A minibinder against a bacterial BsuPI domain

The binder covered a stretch of beta strands and neighbouring loops on the target, a bacterial intracellular proteinase inhibitor BsuPI domain-containing protein. This surface mixed aromatic and aliphatic side chains with charged ones.

Target sequence: MVSSSSPYYANIENEYYYFSLTPLSANERHCGFRLILKNKTTQTLTLDWNKTYYIHNNERKGGFIFDGVDYEYRNDPKRPEKIKPWDIFIKTIWPTVLASGERNQWTQMPMESGRHGVEATILLDGKIFTEKLNVQMSILEK

Starting binder, 78 residues: MKRQPTKEELEKFYEEHKEELEKAVEEFMKEKPGLFFGSPRENSIDFLVFLYNVRDIDDLDIPEELKEKYKKLIEKSN

The predicted pose of the binder on its target:
């Protein structure tokens, strides 16, 4: 089976930041995202993982796991990402609910059809921004 | 100005620059581990989408020749 996203990636930009989300494929199925958050300001921009959710069909479905997170601690609070002025934060993330493993290792299950994305909490100089980005995932049998 | 490349343009660019692109992705993965997890082809095409997504490609530590070639691909041509 082969999956495709429409659009290829989702993004939003304002005077403070550029934020984008690209589904990543392996074995012709999409399993995770590349997250990009560029700080366009002179202040520290913060991404709060503990208030950043995987969205499937408009429902929050838990958080994200990524390199450096042991499977057994997948649901523990995570340190926020602090992004220096003018810097770009880039990370590959996977929905924790799609991770399967034990102790410190995990593998990713593919995304089903439907709407997939992120609801992120971004902090800047005492302001709180909530950004939703999603794509439509389609799965075709060969 | 940038334009989003089509799937066909990304695939053609990969086929035309296959060896160079796969090598660049491999080197980039050494510096930024965990960004790509597919086959060499999948990673290369995802890398091209990644390059388009980065609004300031000149801030990335990737080969200048690859930056120049990709900038020509995503330039608006009307």
């Amino acid at each position: 089976m082969v999956s495709s996203s429409s659009p290829y990636y989702a993004n939003i930009e304002n005077e403070y930041y550029y934020f984008s989300l690209t589904p990543l494929s392996a074995n012709e199925r999409h399993c995770g995202f590349r997250l990009i958050l560029k700080n366009k300001t002179t202040q520290t921009l913060t991404l709060d993982w503990n208030k950043t959710y995987y969205i499937h069909n408009n429902e929050r479905k838990g958080g994200f796991i990524f390199d450096g997170v042991d499977y057994e601690y997948r649901n523990d609070p995570k340190r926020p990402e602090k992004i220096k002025p003018w810097d770009i934060f880039i990370k590959t993330i996977w929905p924790t609910v799609l991770a399967s493993g034990e102790r410190n290792q995990w593998t990713q299950m593919p995304m089903e059809s439907g709407r997939h994305g992120v609801e992120a909490t971004i902090l800047l100089d005492g302001k709180i921004f909530t950004e939703k980005l999603n794509v439509q995932m389609s799965i075709l049998e060969k | 100005m940038k334009r989003q490349p089509t799937k066909e343009e990304l695939e053609k660019f990969y086929e035309e620059h296959k060896e160079e692109l796969e090598k660049a992705v491999e080197e980039f993965m050494k510096e930024k581990p965990g960004l790509f997890f597919g086959s060499p082809r999948e990673n290369s095409i995802d890398f091209l989408v990644f390059l388009y997504n980065v609004r300031d490609i000149d801030d990335l530590d990737i080969p200048e020749e690859l930056k120049e070639k990709y900038k020509k691909l995503i330039e608006k041509s009307n």

The binder's first helix lay against target Y8, the following loop reached target I90 and W94, and the second helix ran from target S25 across to Y9. All structures and binding changes were computed, and none was checked by experiment. Each step mutated the working design, the best one found up to that point.

Under K7->Y, in the first helix, predicted affinity went up. Both side chains rested against target Y8, where a second aromatic ring plausibly fitted better than a flexible lysine. The mutation entered the working design.

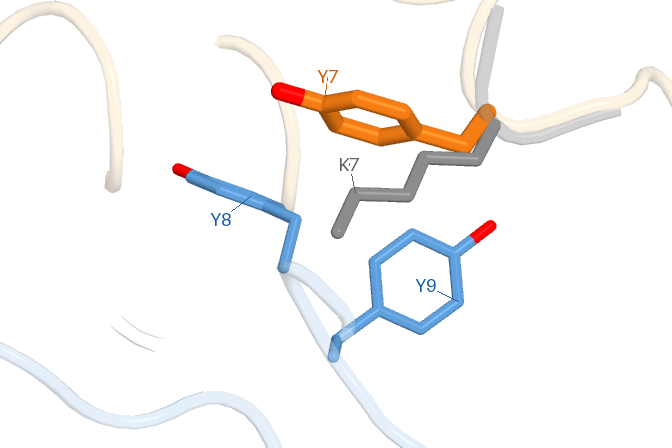
K7->Y beside target Y8 and Y9, with the old side chain gray, the new one orange and target residues blue. Dashes in these pictures mark polar contacts in a single prediction; the description keeps to bonds found in a majority of the models.

E42->D/R55->K was likely a major setback, and no reliable complex emerged. Binder E42, in the second helix, had hydrogen-bonded to target S25 and H30, while loop residue R55 only grazed target K38 and W86. Both charges were conserved, so lost reach was a possible cause, though neither mutation was isolated.

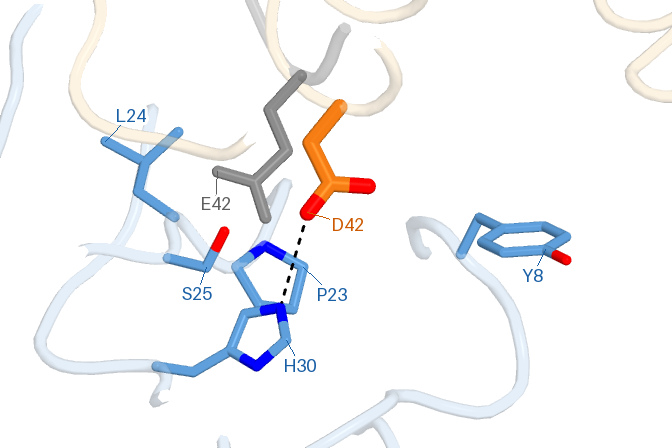
E42->D near target L24, S25 and H30.

Once N43->D was in the second helix, expected affinity was far lower, and the binder could not be placed with confidence. Its N43 had hydrogen-bonded to target R34. Aspartate would ordinarily suit an arginine, so that contact did not explain the loss.

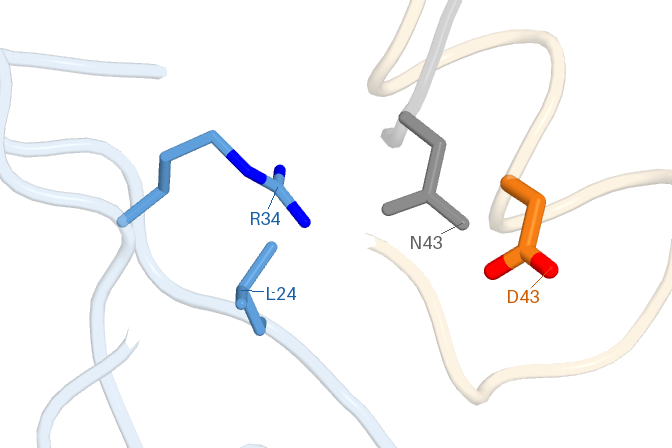
N43->D with target L24 and R34.

According to the prediction, the Q4->K/K32->Y variant bound far better than the working design. Near the binder's N terminus, Q4 had only brushed the target, whereas K4 lay along target Y8 and Y9, and binder P5 gained a backbone hydrogen bond to Y8. Loop position 32 made no lasting contact before or after. The credit could not be divided, and both mutations were kept.

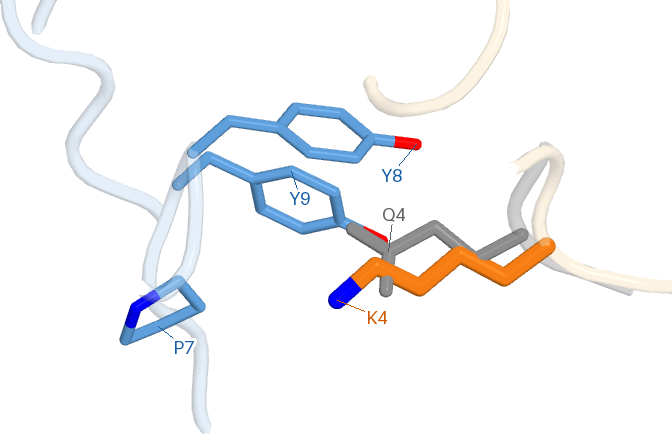
Q4->K beside target P7, Y8 and Y9.

With the loop mutations L35->I/R55->Y, computed affinity fell sharply. Binder I35 still touched target R34 and I90 but lost the backbone hydrogen bond to R34. Binder Y55 replaced a salt bridge to target E13 with a hydrogen bond. Either change could have been costly.

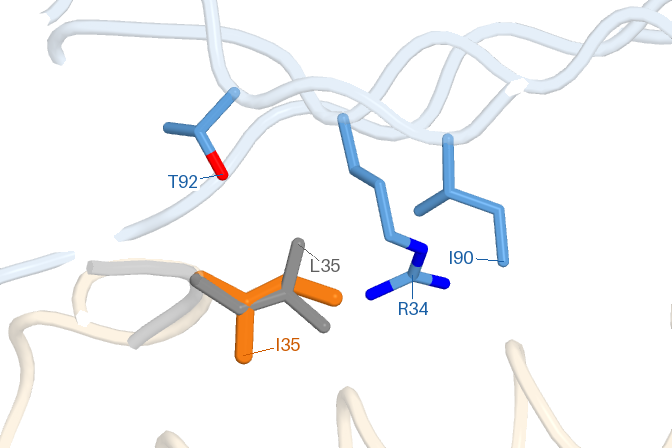
L35->I among target R34, I90 and T92.

F37->L was likely a setback. In the binder's loop, F37 had spread over target L24, A26, C31, T92 and W94, while leucine reached only L24 and W94. The patch seemed to need the breadth of a ring as well as a hydrophobic partner.

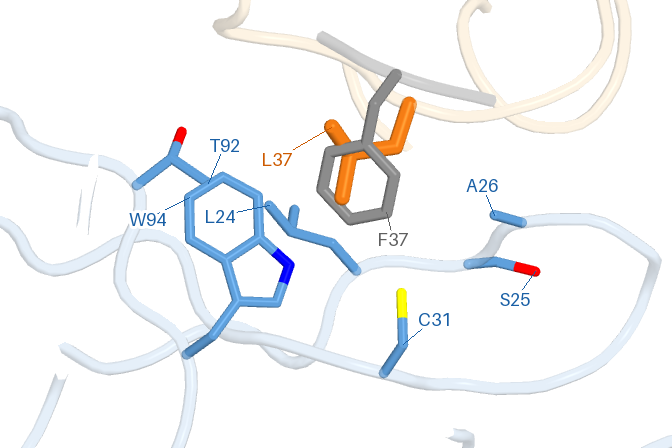
F37->L against target L24, A26, C31, T92 and W94.

With K4->F in the sequence, predicted affinity was much lower. Phenylalanine touched target Y9 but lost Y8, and the backbone hydrogen bond from binder P5 disappeared. Lysine's long, flexible chain apparently spanned these tyrosines better than a rigid ring.

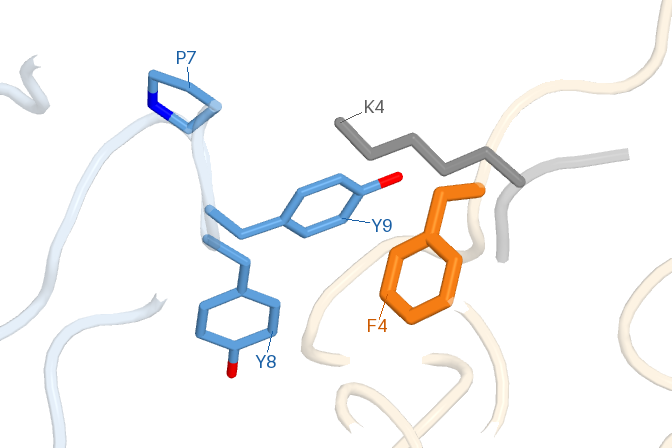
K4->F near target P7, Y8 and Y9.

The R55->Y variant was modelled as binding far worse than the working design. Binder R55 had paired with target E13 and leaned on Y18, but tyrosine held no stable contact. Made alone, this mutation suggested that the charge and reach of arginine mattered here.

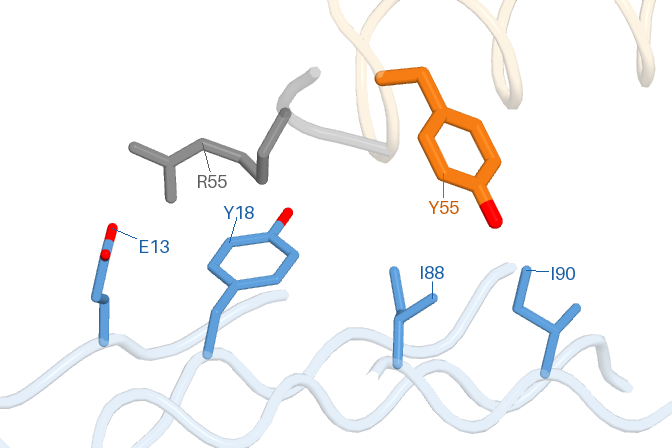
R55->Y with target E13, Y18, I88 and I90.

Under Y52->V, in the second helix, predicted affinity dropped steeply, and no dependable binding arrangement remained. Binder Y52 had rested against target Y9. Valine is much shorter and less suited to a helix, so either contact or fold might have suffered.

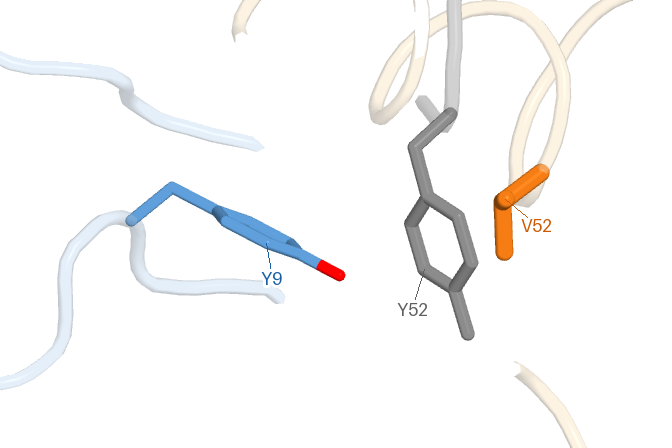
Y52->V beside target Y9.

V49->Y, in the same helix, was likely a large step backward. Tyrosine kept valine's contacts with target Y8 and Y9 but lost T22, and binder K4, P5 and L10 all lost their hold on Y8. The bulkier ring probably crowded this corner.

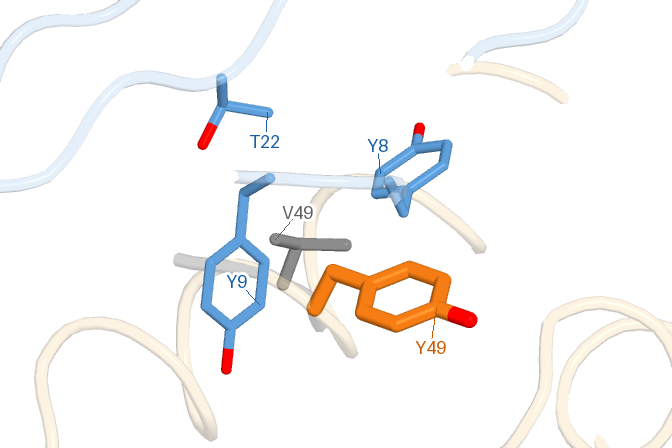
V49->Y among target Y8, Y9 and T22.

Once F37->H/V49->R was introduced, expected affinity was far lower, with no credible docked structure. Binder F37 had covered the patch around target L24 and W94, and V49 had nestled by target Y8, Y9 and T22. Both largely nonpolar sites received polar side chains, and either might have been responsible.

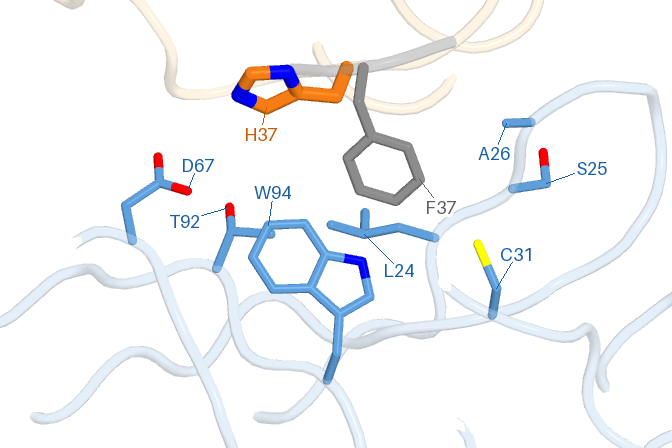
F37->H near target L24, A26, C31, T92 and W94.

The prediction put E42->G/D46->I far below the working design and left its placement uncertain. Binder E42 had hydrogen-bonded to target S25 and the backbone of N27 and E28, while binder D46 formed a salt bridge with target R34. Neither new side chain could supply such bonds, and glycine may also have loosened the second helix.

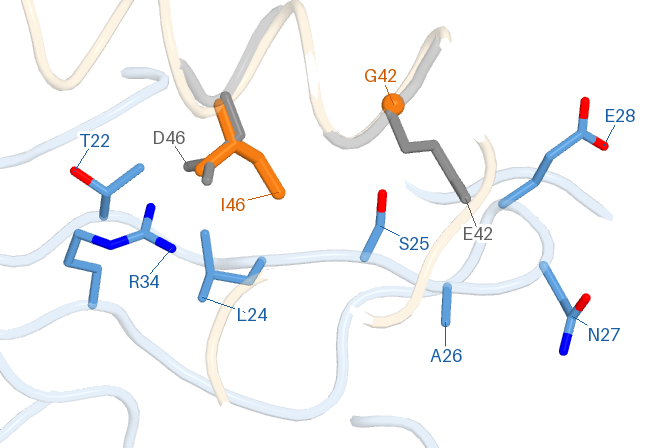
E42->G/D46->I near target L24, S25, N27, E28 and R34.

Under N43->D, now tried with K4 and Y32 in the binder, predicted affinity rose. Neither side chain made lasting contact with the target. Elsewhere, binder N53 rearranged its hydrogen bonds to include target T22, binder D59 gained contact with target K38, and binder Y52 left target Y9. The gain had no clear local explanation, but the reversal showed how an outcome could depend on the surrounding sequence. D43 joined the working design.

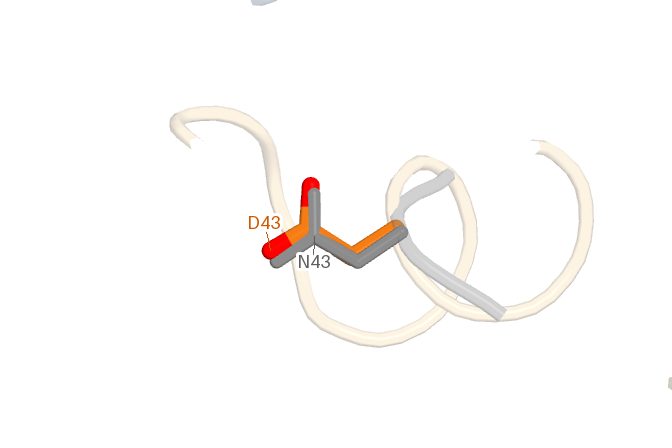
N43->D, with no target residue close enough to be drawn.

L60->F was likely a severe setback. Binder loop residue L60 had just skimmed target I90, and phenylalanine found no stable partner. Distant backbone hydrogen bonds from binder P5 and L35 were lost, hinting that the larger ring shifted the binder.

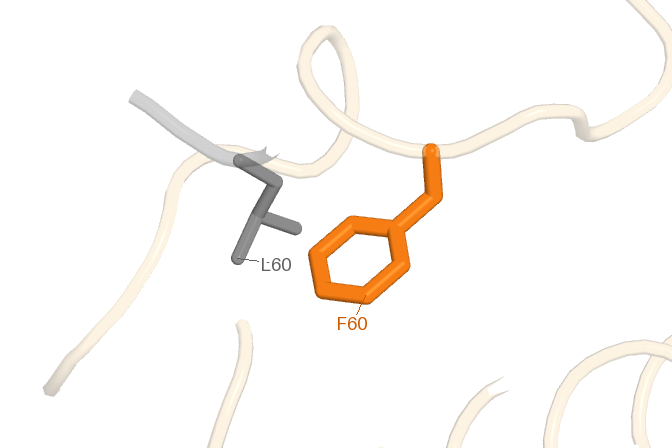
L60->F, with no target residue within drawing range.

With Y52->F in place, expected affinity was much lower, and the model found no trustworthy complex. Binder Y52 no longer touched the target consistently, so its contacts offered no explanation. Since both valine and phenylalanine fared badly, the hydroxyl may have supported the binder's own structure.

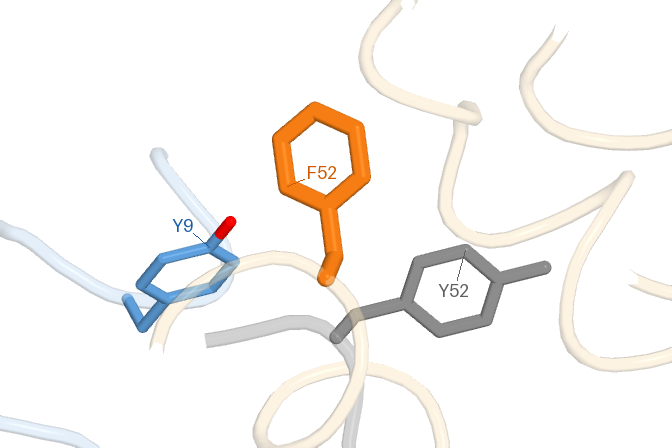
Y52->F near target Y9.

According to the prediction, the Y32->Q variant bound far worse than the working design and had no well-defined position on the target. By then binder Y32 had settled against target I90. Glutamine was presumably a poorer partner for that hydrophobic side chain.

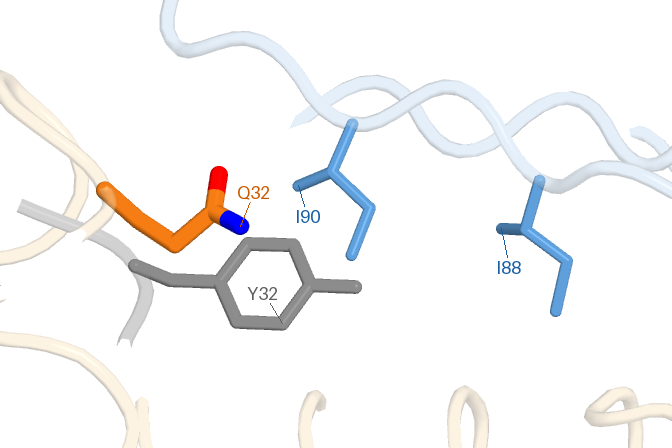
Y32->Q near target I88 and I90.

Under F50->K/R55->Y, computed affinity plunged, and no convincing complex formed. Binder F50, in the second helix, had covered target R34, I36 and I90, an unpromising place for a positive charge. However, the pair also removed the salt bridge to target E13, so the lysine could not be blamed alone.

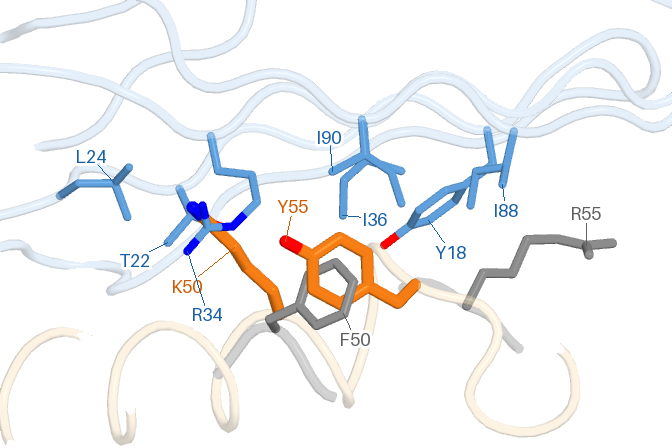
F50->K/R55->Y with target Y18, R34, I36 and I90.

R55->Y, retried alone with D43 in the binder, was likely a heavy loss. Tyrosine again failed to replace arginine's contacts with target E13 and Y18, and binder D59 lost its contact with target K38. The repeat strengthened the case for arginine here.

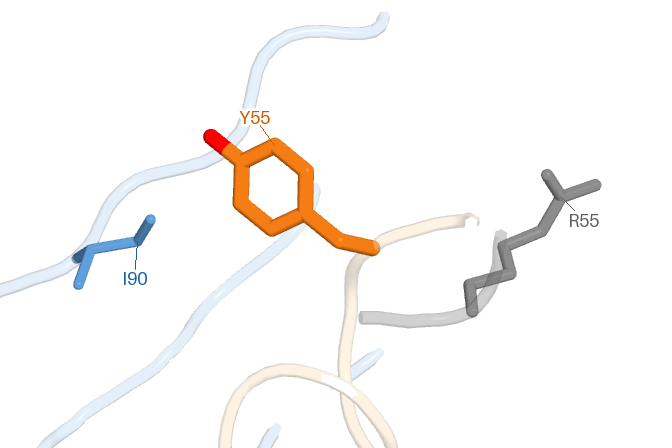
R55->Y with target I90.

The best design overall carried Q4->K/K7->Y/K32->Y/N43->D. It was predicted to bind far better than the starting binder, with a confidently modelled interface.

Final binder: MKRKPTYEELEKFYEEHKEELEKAVEEFMKEYPGLFFGSPREDSIDFLVFLYNVRDIDDLDIPEELKEKYKKLIEKSN

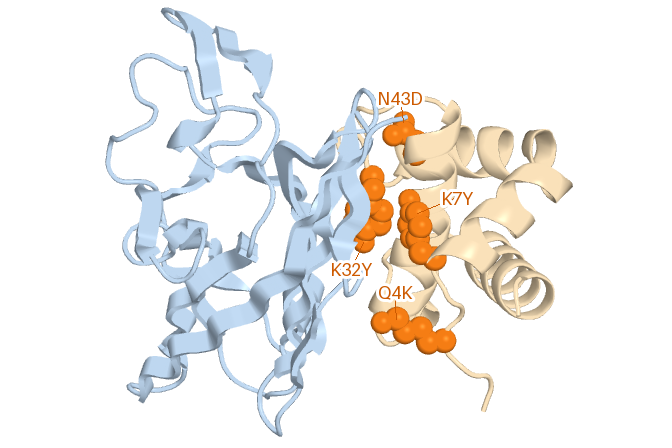
The final complex, with the target pale blue, the binder pale orange and side chains that differ from the start as orange spheres.

The predictions favored a binder that surrounded target Y8 and Y9 with a flexible lysine at 4, a tyrosine at 7 and a compact valine at 49. Along the strands, they favored a broad hydrophobic ring at binder 37 for the patch around target L24 and W94, and a tyrosine at binder 32 beside target I90. Arginine at binder 55, facing target E13, was the best-supported charged contact. Binder L35, E42, D46 and F50 also carried the modelled interface, with the acids serving target S25 and R34, but they were only changed alongside other mutations.

Away from steady target contact, the predictions favored keeping binder Y52 and L60, and preferred D43 only once K4 and Y32 were present. The changes to avoid in the binder were aromatic replacements at 4, 49, 55 and 60, a smaller side chain at 37, and the loss of tyrosine at 32 or 52.